# Shaping a minibinder against ribosomal protein bS16

The starting design was a helical minibinder of 91 residues that laid its second helix across the bacterial small ribosomal subunit protein bS16, with support from its first and fourth helices. All structures and binding outcomes here were computed, not measured.

Target sequence: MAVKIRLKRMGSKRNPFYRIVVADSRSPRDGRSIEQIGTYNPVVNPVEVKIDEEKALDWMSKGAKPSDTVRNLFSNEGIMKKFHEQKNSK

Starting binder: DDEDEADEELEEEPFGTLAGFLFMIRGQIQDVRYAPGLPEAERRALLAEFREIRRILRRAGADLSAEVSRRQYRRYRRARRRLRRRRRRYQ

In silico complex, binder last:
Amino acid sequence: MAVKIRLKRMGSKRNPFYRIVVADSRSPRDGRSIEQIGTYNPVVNPVEVKIDEEKALDWMSKGAKPSDTVRNLFSNEGIMKKFHEQKNSK
Amino acid sequence: DDEDEADEELEEEPFGTLAGFLFMIRGQIQDVRYAPGLPEAERRALLAEFREIRRILRRAGADLSAEVSRRQYRRYRRARRRLRRRRRRYQ
């Protein structure tokens, strides 16, 4: 089972926001996600990002692959740094 | 060739404004800085490219609600695709 972490667009055209979700890569784009682990609101200043760091690290440790955009968000939050340090320092 | 491989897996609009774009560039810089296994020469080249894109945008002093220019977006996407290819090789 290939598991990915990706953005799912929510909200209206004038006030979009995104959920950060874990999903089976084989699921349809409009299908159910396994779990939501955060949100991203790009229309506020400063930009708002909320991520459950513990869940993000746990899913990635199990092999979940973040999309390029989600990995960017994780890097902004220091999550990718922590993930790489945990994986490489052992 | 890589420009012709636009696919559905790329999430194009999480930064439809300059503010969002600068935020995403910051994330790319952190991603490259701490990526494991990336040869130092490759790390420096990618950092230089993302930092240069950021510098150009900051120098413009544009309204942060303005849309990202097509040229800067394509340059950013090319650098991001380069990072993805390198990361695959060095995982």

The binder's Phe23 sat among target Tyr40, Val47, Val49, Leu73 and Asn76, where strand and loop residues meet a helix. Backbone hydrogen bonds tied helix 2 to target Asn72 and Asn76, while binder Asp31 and Arg84 paired with target Arg71 and Asp68, respectively.

Each mutant was made from, and compared with, the best design so far, called the template. Swapped residues always belong to the binder.

## Helix 2 and the target's helical face

The first mutant had histidine in place of Met24, which lay against target Tyr40, Asn72 and Leu73. Predicted affinity stayed about the same, and the template was retained. Histidine hydrogen-bonded to target Tyr40 and Asn72, perhaps offsetting the lost hydrophobic contact.

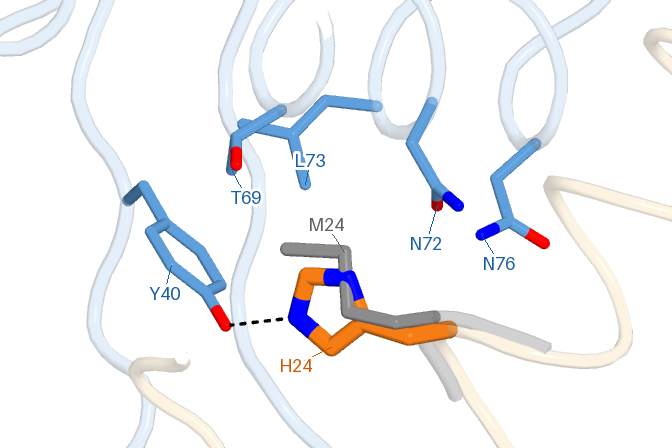
Histidine (orange) in place of Met24 (gray), with target residues including Tyr40, Asn72 and Leu73 in blue. In every panel, a dashed line is a polar contact in that particular model; the text goes by what most predictions agree on, which may be fewer bonds.

Next came serine in place of Phe23, in its largely hydrophobic patch, and methionine in place of Gln30, which touched target Ser75. Modelled binding suffered, and no reliable placement emerged. Losing the ring was the likelier cause, though the two effects could not be separated.

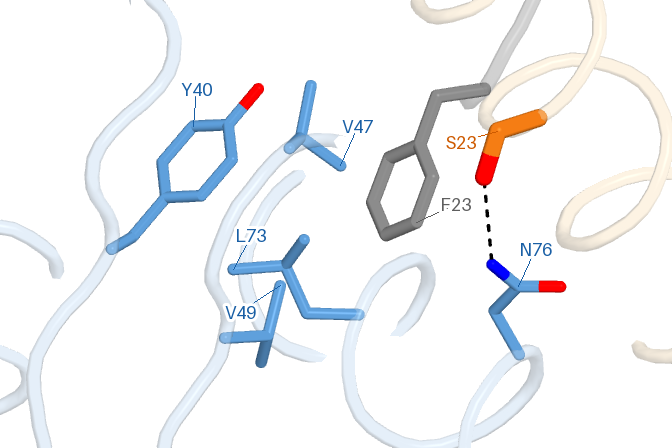
Serine in place of Phe23, with target Tyr40, Val47, Val49 and Leu73.

Leucine in place of Phe23 changed that same patch on its own. The target was predicted to be engaged less well than by the template. Leucine reached target Val47 and Asn76 but lost Tyr40, Val49 and Leu73, suggesting that hydrophobicity needs the ring's size and shape here.

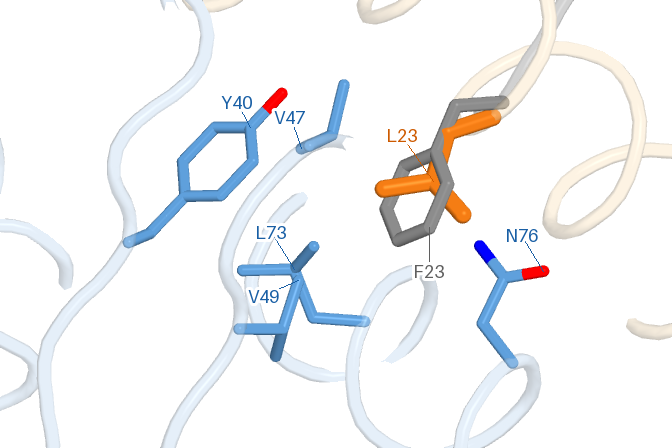
Leucine in place of Phe23, with target Tyr40, Val47, Leu73 and Asn76.

Lysine in place of Phe23 came with glutamine in place of Glu13, which had no lasting target contact. Predicted affinity fell sharply, leaving the binding mode uncertain. Burying a charge among nonpolar side chains would plausibly be costly.

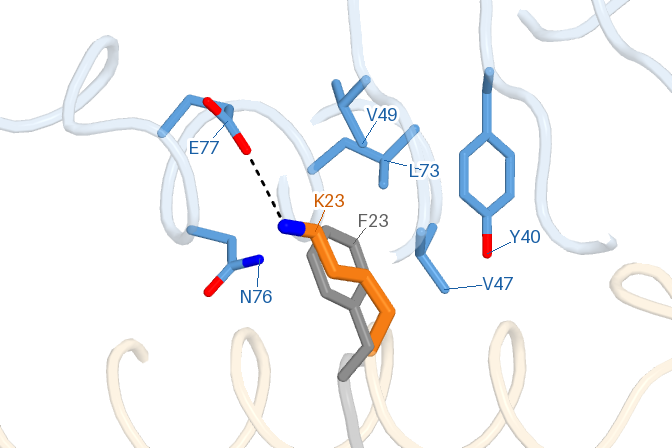
Lysine in place of Phe23, with target Tyr40, Val49, Leu73 and Glu77.

Another mutant put serine in place of Gly27, whose backbone hydrogen-bonded to target Asn76, and asparagine in place of Tyr76, which bonded to target Asn72. Computed binding suffered badly, with no dependable pose. Crowding at position 27, loss of the tyrosine's bond, or both could have been responsible.

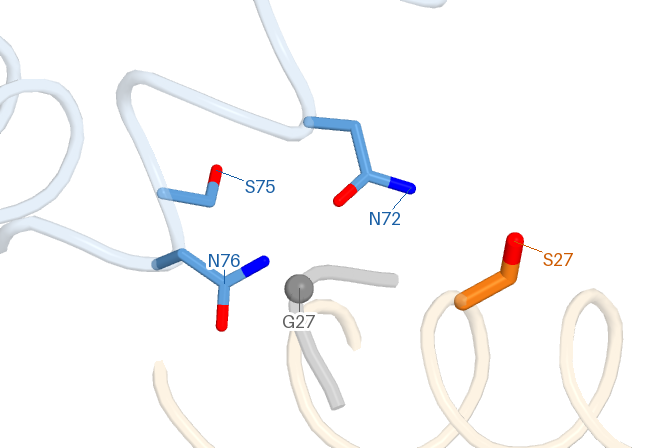
Serine in place of Gly27, overlaid on the earlier pose, with target Asn72, Ser75 and Asn76.

With glutamate in place of Gln30, beside target Ser75, the target was predicted to be held about as well as before. The similarly shaped side chain kept that contact, so the charge seemed tolerated. The swap was not carried forward.

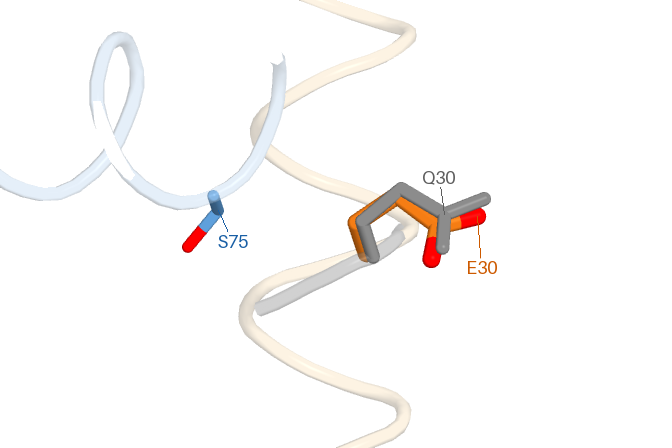
Glutamate in place of Gln30, with target Ser75.

Asparagine in place of Arg26 and serine in place of Gly27 altered residues that both hydrogen-bonded to target Asn76. Predicted affinity went down. Position 26 lost contact, the serine pressed against target Asn72 and Asn76, and binder Phe23 and Met24 lost their backbone bonds. The added side chain may have wedged the helices apart.

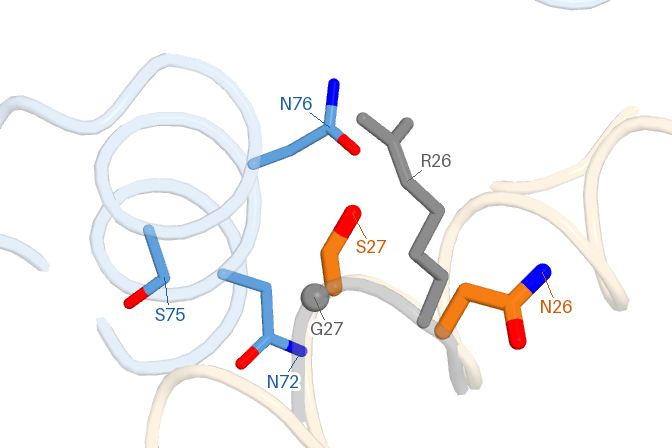
Asparagine in place of Arg26 and serine in place of Gly27, with target Asn72, Ser75 and Asn76.

## Helix 1, the target's strands and the central patch

Valine in place of Pro14 was paired with proline in place of Glu67, a loop residue without a steady partner. Pro14 had touched target Tyr40 and Thr69, with a backbone bond to the former. Modelled binding improved, and this became the template. Valine lay against target Tyr18 and Tyr40, and binder Glu13 gained a hydrogen bond to that Tyr18. A branched hydrophobe may suit those rings, although loop stiffening could also have helped.

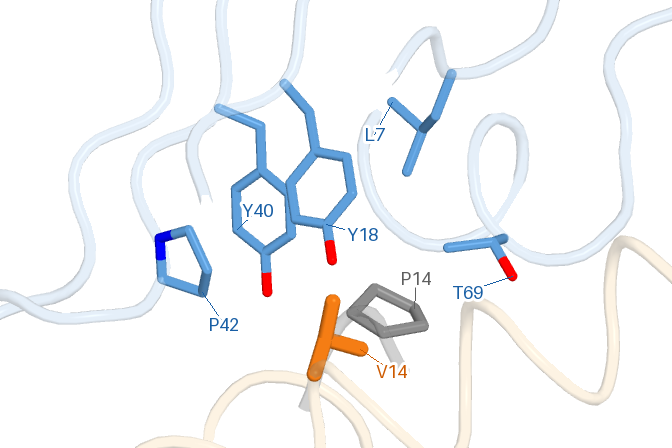
Valine in place of Pro14, with target Tyr18, Tyr40, Pro42 and Thr69.

Isoleucine in place of Glu13, which now also formed a salt bridge with target Arg9, accompanied lysine in place of Phe23 in the hydrophobic patch. Predicted engagement was far poorer than the template's, with no trustworthy pose. This echoed the earlier lysine mutant, though removing the glutamate may have added to the cost.

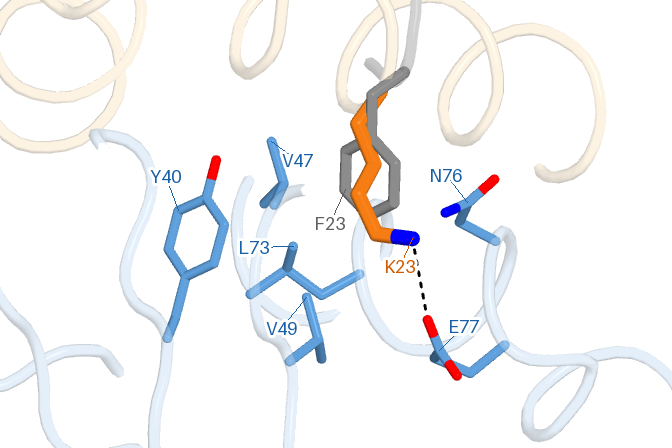
Lysine in place of Phe23, with target Val47, Val49, Leu73 and Glu77.

Then came threonine in place of Ala6, whose backbone bonded to target Arg29, and methionine in place of Gln28, which grazed target Asn72. Predicted affinity hardly moved, and neither swap was kept. Threonine made no steady contact and methionine remained marginal, suggesting that neither position bore much load.

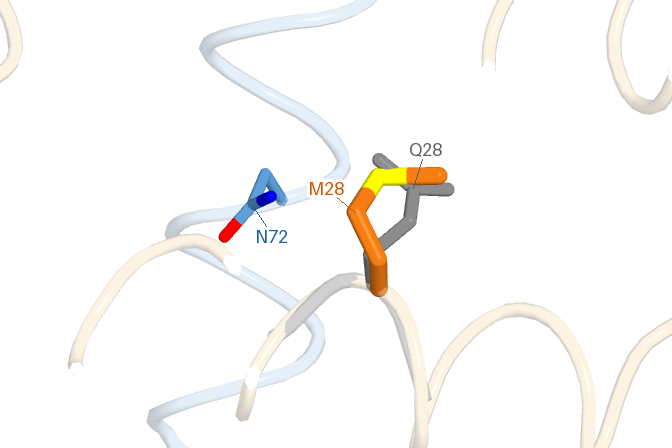
Methionine in place of Gln28, with target Asn72.

Glutamate in place of Phe23, in the central patch, was combined with asparagine in place of Arg84, the partner of target Asp68. Computed binding suffered greatly, and the binder could not be placed reliably. A carboxylate in nonpolar surroundings and a missing salt bridge were both plausible causes.

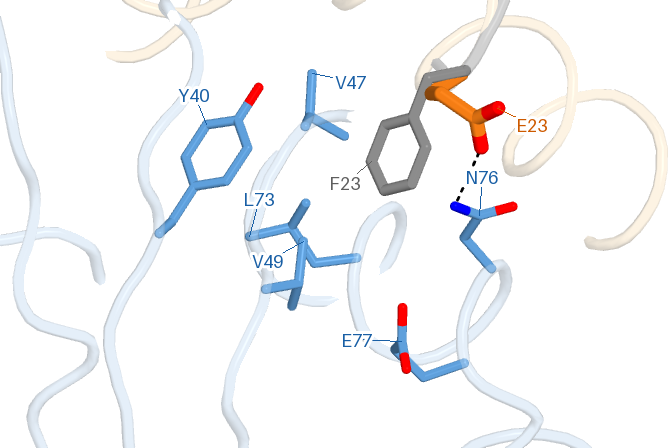
Glutamate in place of Phe23, with target Val47, Val49, Leu73 and Glu77.

## Helices 2 and 4 along the target's helices

One mutant carried asparagine in place of Gly27, which now just brushed target Asn72, Ser75 and Asn76, and tryptophan in place of Tyr34, which rested on target Lys81. The target was predicted to be engaged far less well. No clear pose was available to explain why, but crowding at position 27 would fit the serine mutants.

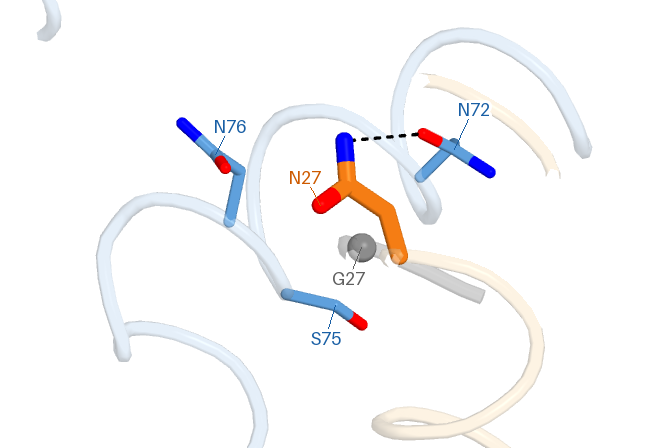
Asparagine in place of Gly27, with target Asn72, Ser75 and Asn76.

Tyrosine in place of Leu64, which skimmed target Asn45, came with valine in place of Arg87, which lay against target Arg71 despite their like charges. Predicted affinity dropped. Neither new residue held a contact, so the arginine's reach may have been worth more than relief from repulsion.

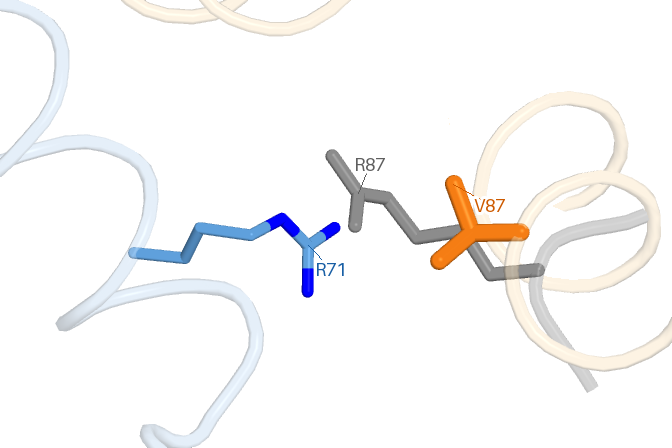
Valine in place of Arg87, with target Arg71.

Histidine in place of Met24 returned alongside alanine in place of Gly27, both next to target Asn72. Modelled binding weakened. Histidine bonded to target Tyr40, which lost its contact with binder Val14, and alanine met target Asn72 and Asn76. Histidine alone had been neutral, which cast suspicion on the added methyl, although the template had since changed.

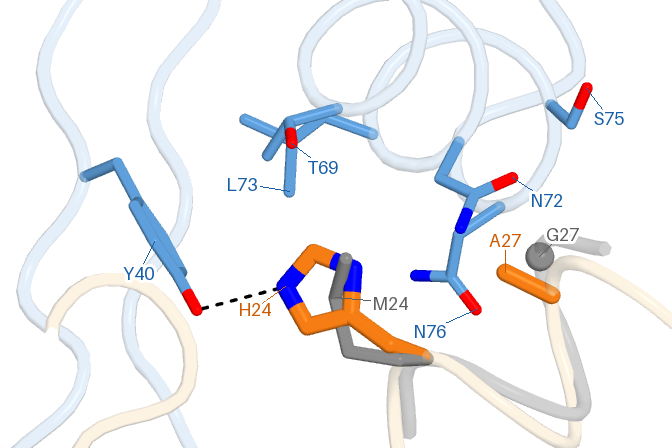
Histidine in place of Met24 and alanine in place of Gly27, with target Tyr40, Asn72 and Asn76.

## Around the edges of the interface

Alanine in place of Phe15 and leucine in place of Phe21 replaced rings with no steady target contact. The target was predicted to be engaged better, and both swaps joined the template. Neither new residue made contact, but binder Arg80 and Arg87 gained salt bridges to target Asp68, while binder Asp31 lost its bridge to target Arg71. Repacking within the binder may have adjusted helix 4.

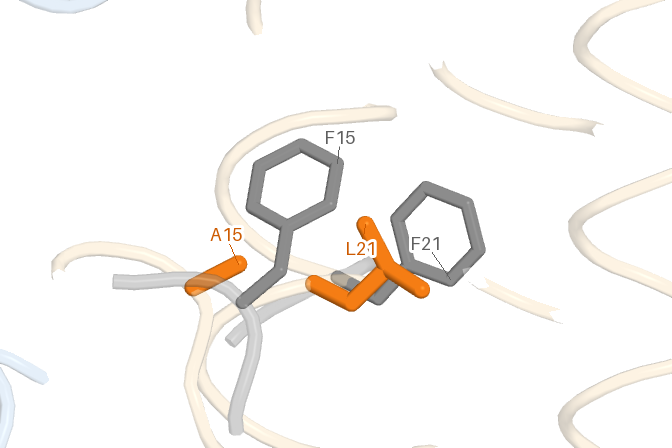
Alanine in place of Phe15 and leucine in place of Phe21, with no target residue near enough to draw.

Tyrosine in place of Asp7, which hydrogen-bonded to target Ser67 and Thr69, was paired with tryptophan in place of Pro36, which touched target His84. Predicted affinity fell steeply, and the pose shifted. Tryptophan kept its neighbor, but tyrosine found no steady partner, and binder Glu13 lost its bridge to target Arg9. The aspartate had probably pinned helix 1 by capping the start of a target helix.

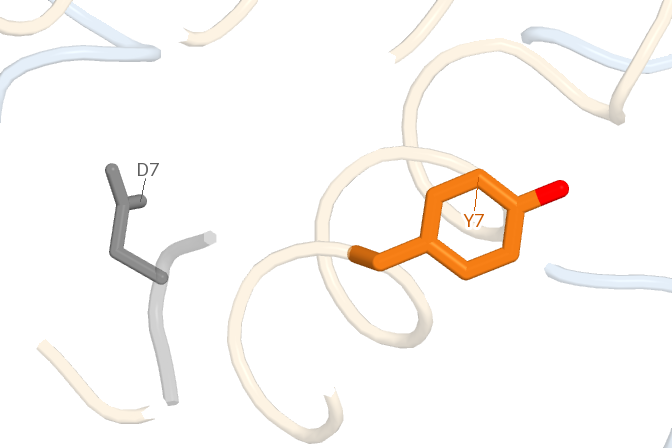
Tyrosine in place of Asp7, with the old binder overlaid on the new pose and no target residue near enough to draw.

Arginine in place of Asp63 reversed a charge in a loop, at a position with no lasting target contact. Computed binding improved, making this the template. The arginine had no steady partner either, although binder Asp7 gained hydrogen bonds with target Asp68 and Thr69. The contacts did not explain how the swap produced this effect.

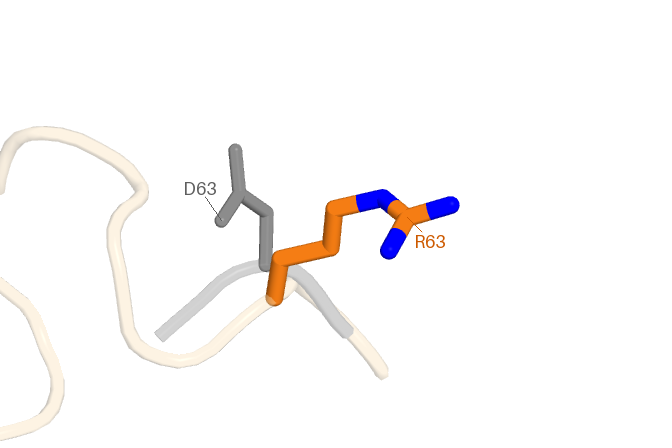
Arginine in place of Asp63, with no target residue within drawing range.

Threonine in place of Leu10, which leaned on target Tyr18, came with asparagine in place of Tyr34, beside target Lys81. Predicted engagement was far worse than the template's. Threonine bonded to target Arg29 instead, while asparagine still reached the lysine. Small polar groups probably could not replace the nonpolar surface lost at one or both sites.

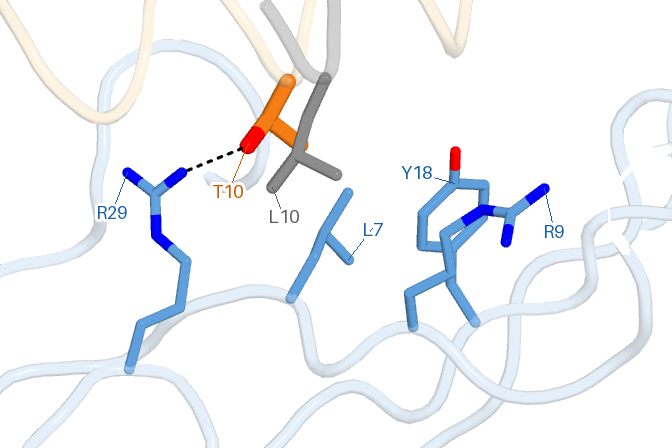
Threonine in place of Leu10, with target Leu7, Arg9, Tyr18 and Arg29.

## The interface as a whole

The best design carried valine in place of Pro14, alanine in place of Phe15, leucine in place of Phe21, arginine in place of Asp63 and proline in place of Glu67. Its predicted binding was far better than the starting design's.

Final binder: DDEDEADEELEEEVAGTLAGLLFMIRGQIQDVRYAPGLPEAERRALLAEFREIRRILRRAGARLSAPVSRRQYRRYRRARRRLRRRRRRYQ

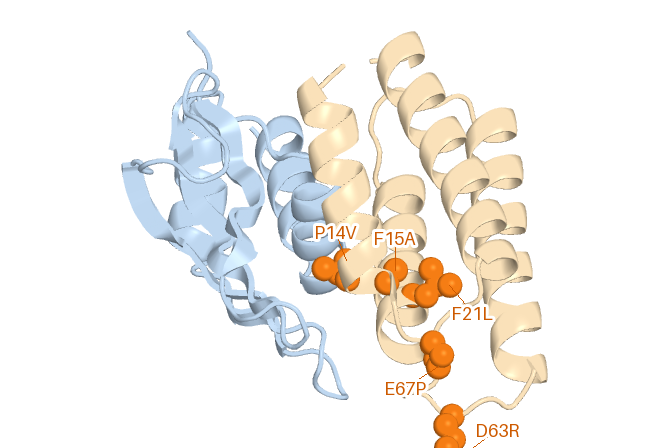
The final complex, with the target pale blue, the binder pale orange and the changed side chains as orange spheres.

The predictions favored a large aromatic side chain at binder position 23, against target Tyr40, Val47, Val49 and Leu73, and glycine at 27, where the helices approached closely. On helix 1 they favored aspartate at 7 for target Ser67 and Thr69, hydrophobes at 10 and 14 around target Tyr18, and glutamate at 13 for target Arg9. Binder arginines at 84 and 87 complemented target Asp68, and Tyr34 covered target Lys81. Positions 24, 28 and 30 tolerated some change, and swaps away from the interface could help.

Much of this rested on paired swaps, so individual preferences remained inferences. The predictions argued most consistently against a smaller or charged residue at 23 and added bulk at 27, and more tentatively against a bulky ring at 7 or small polar residues at 10 and 34.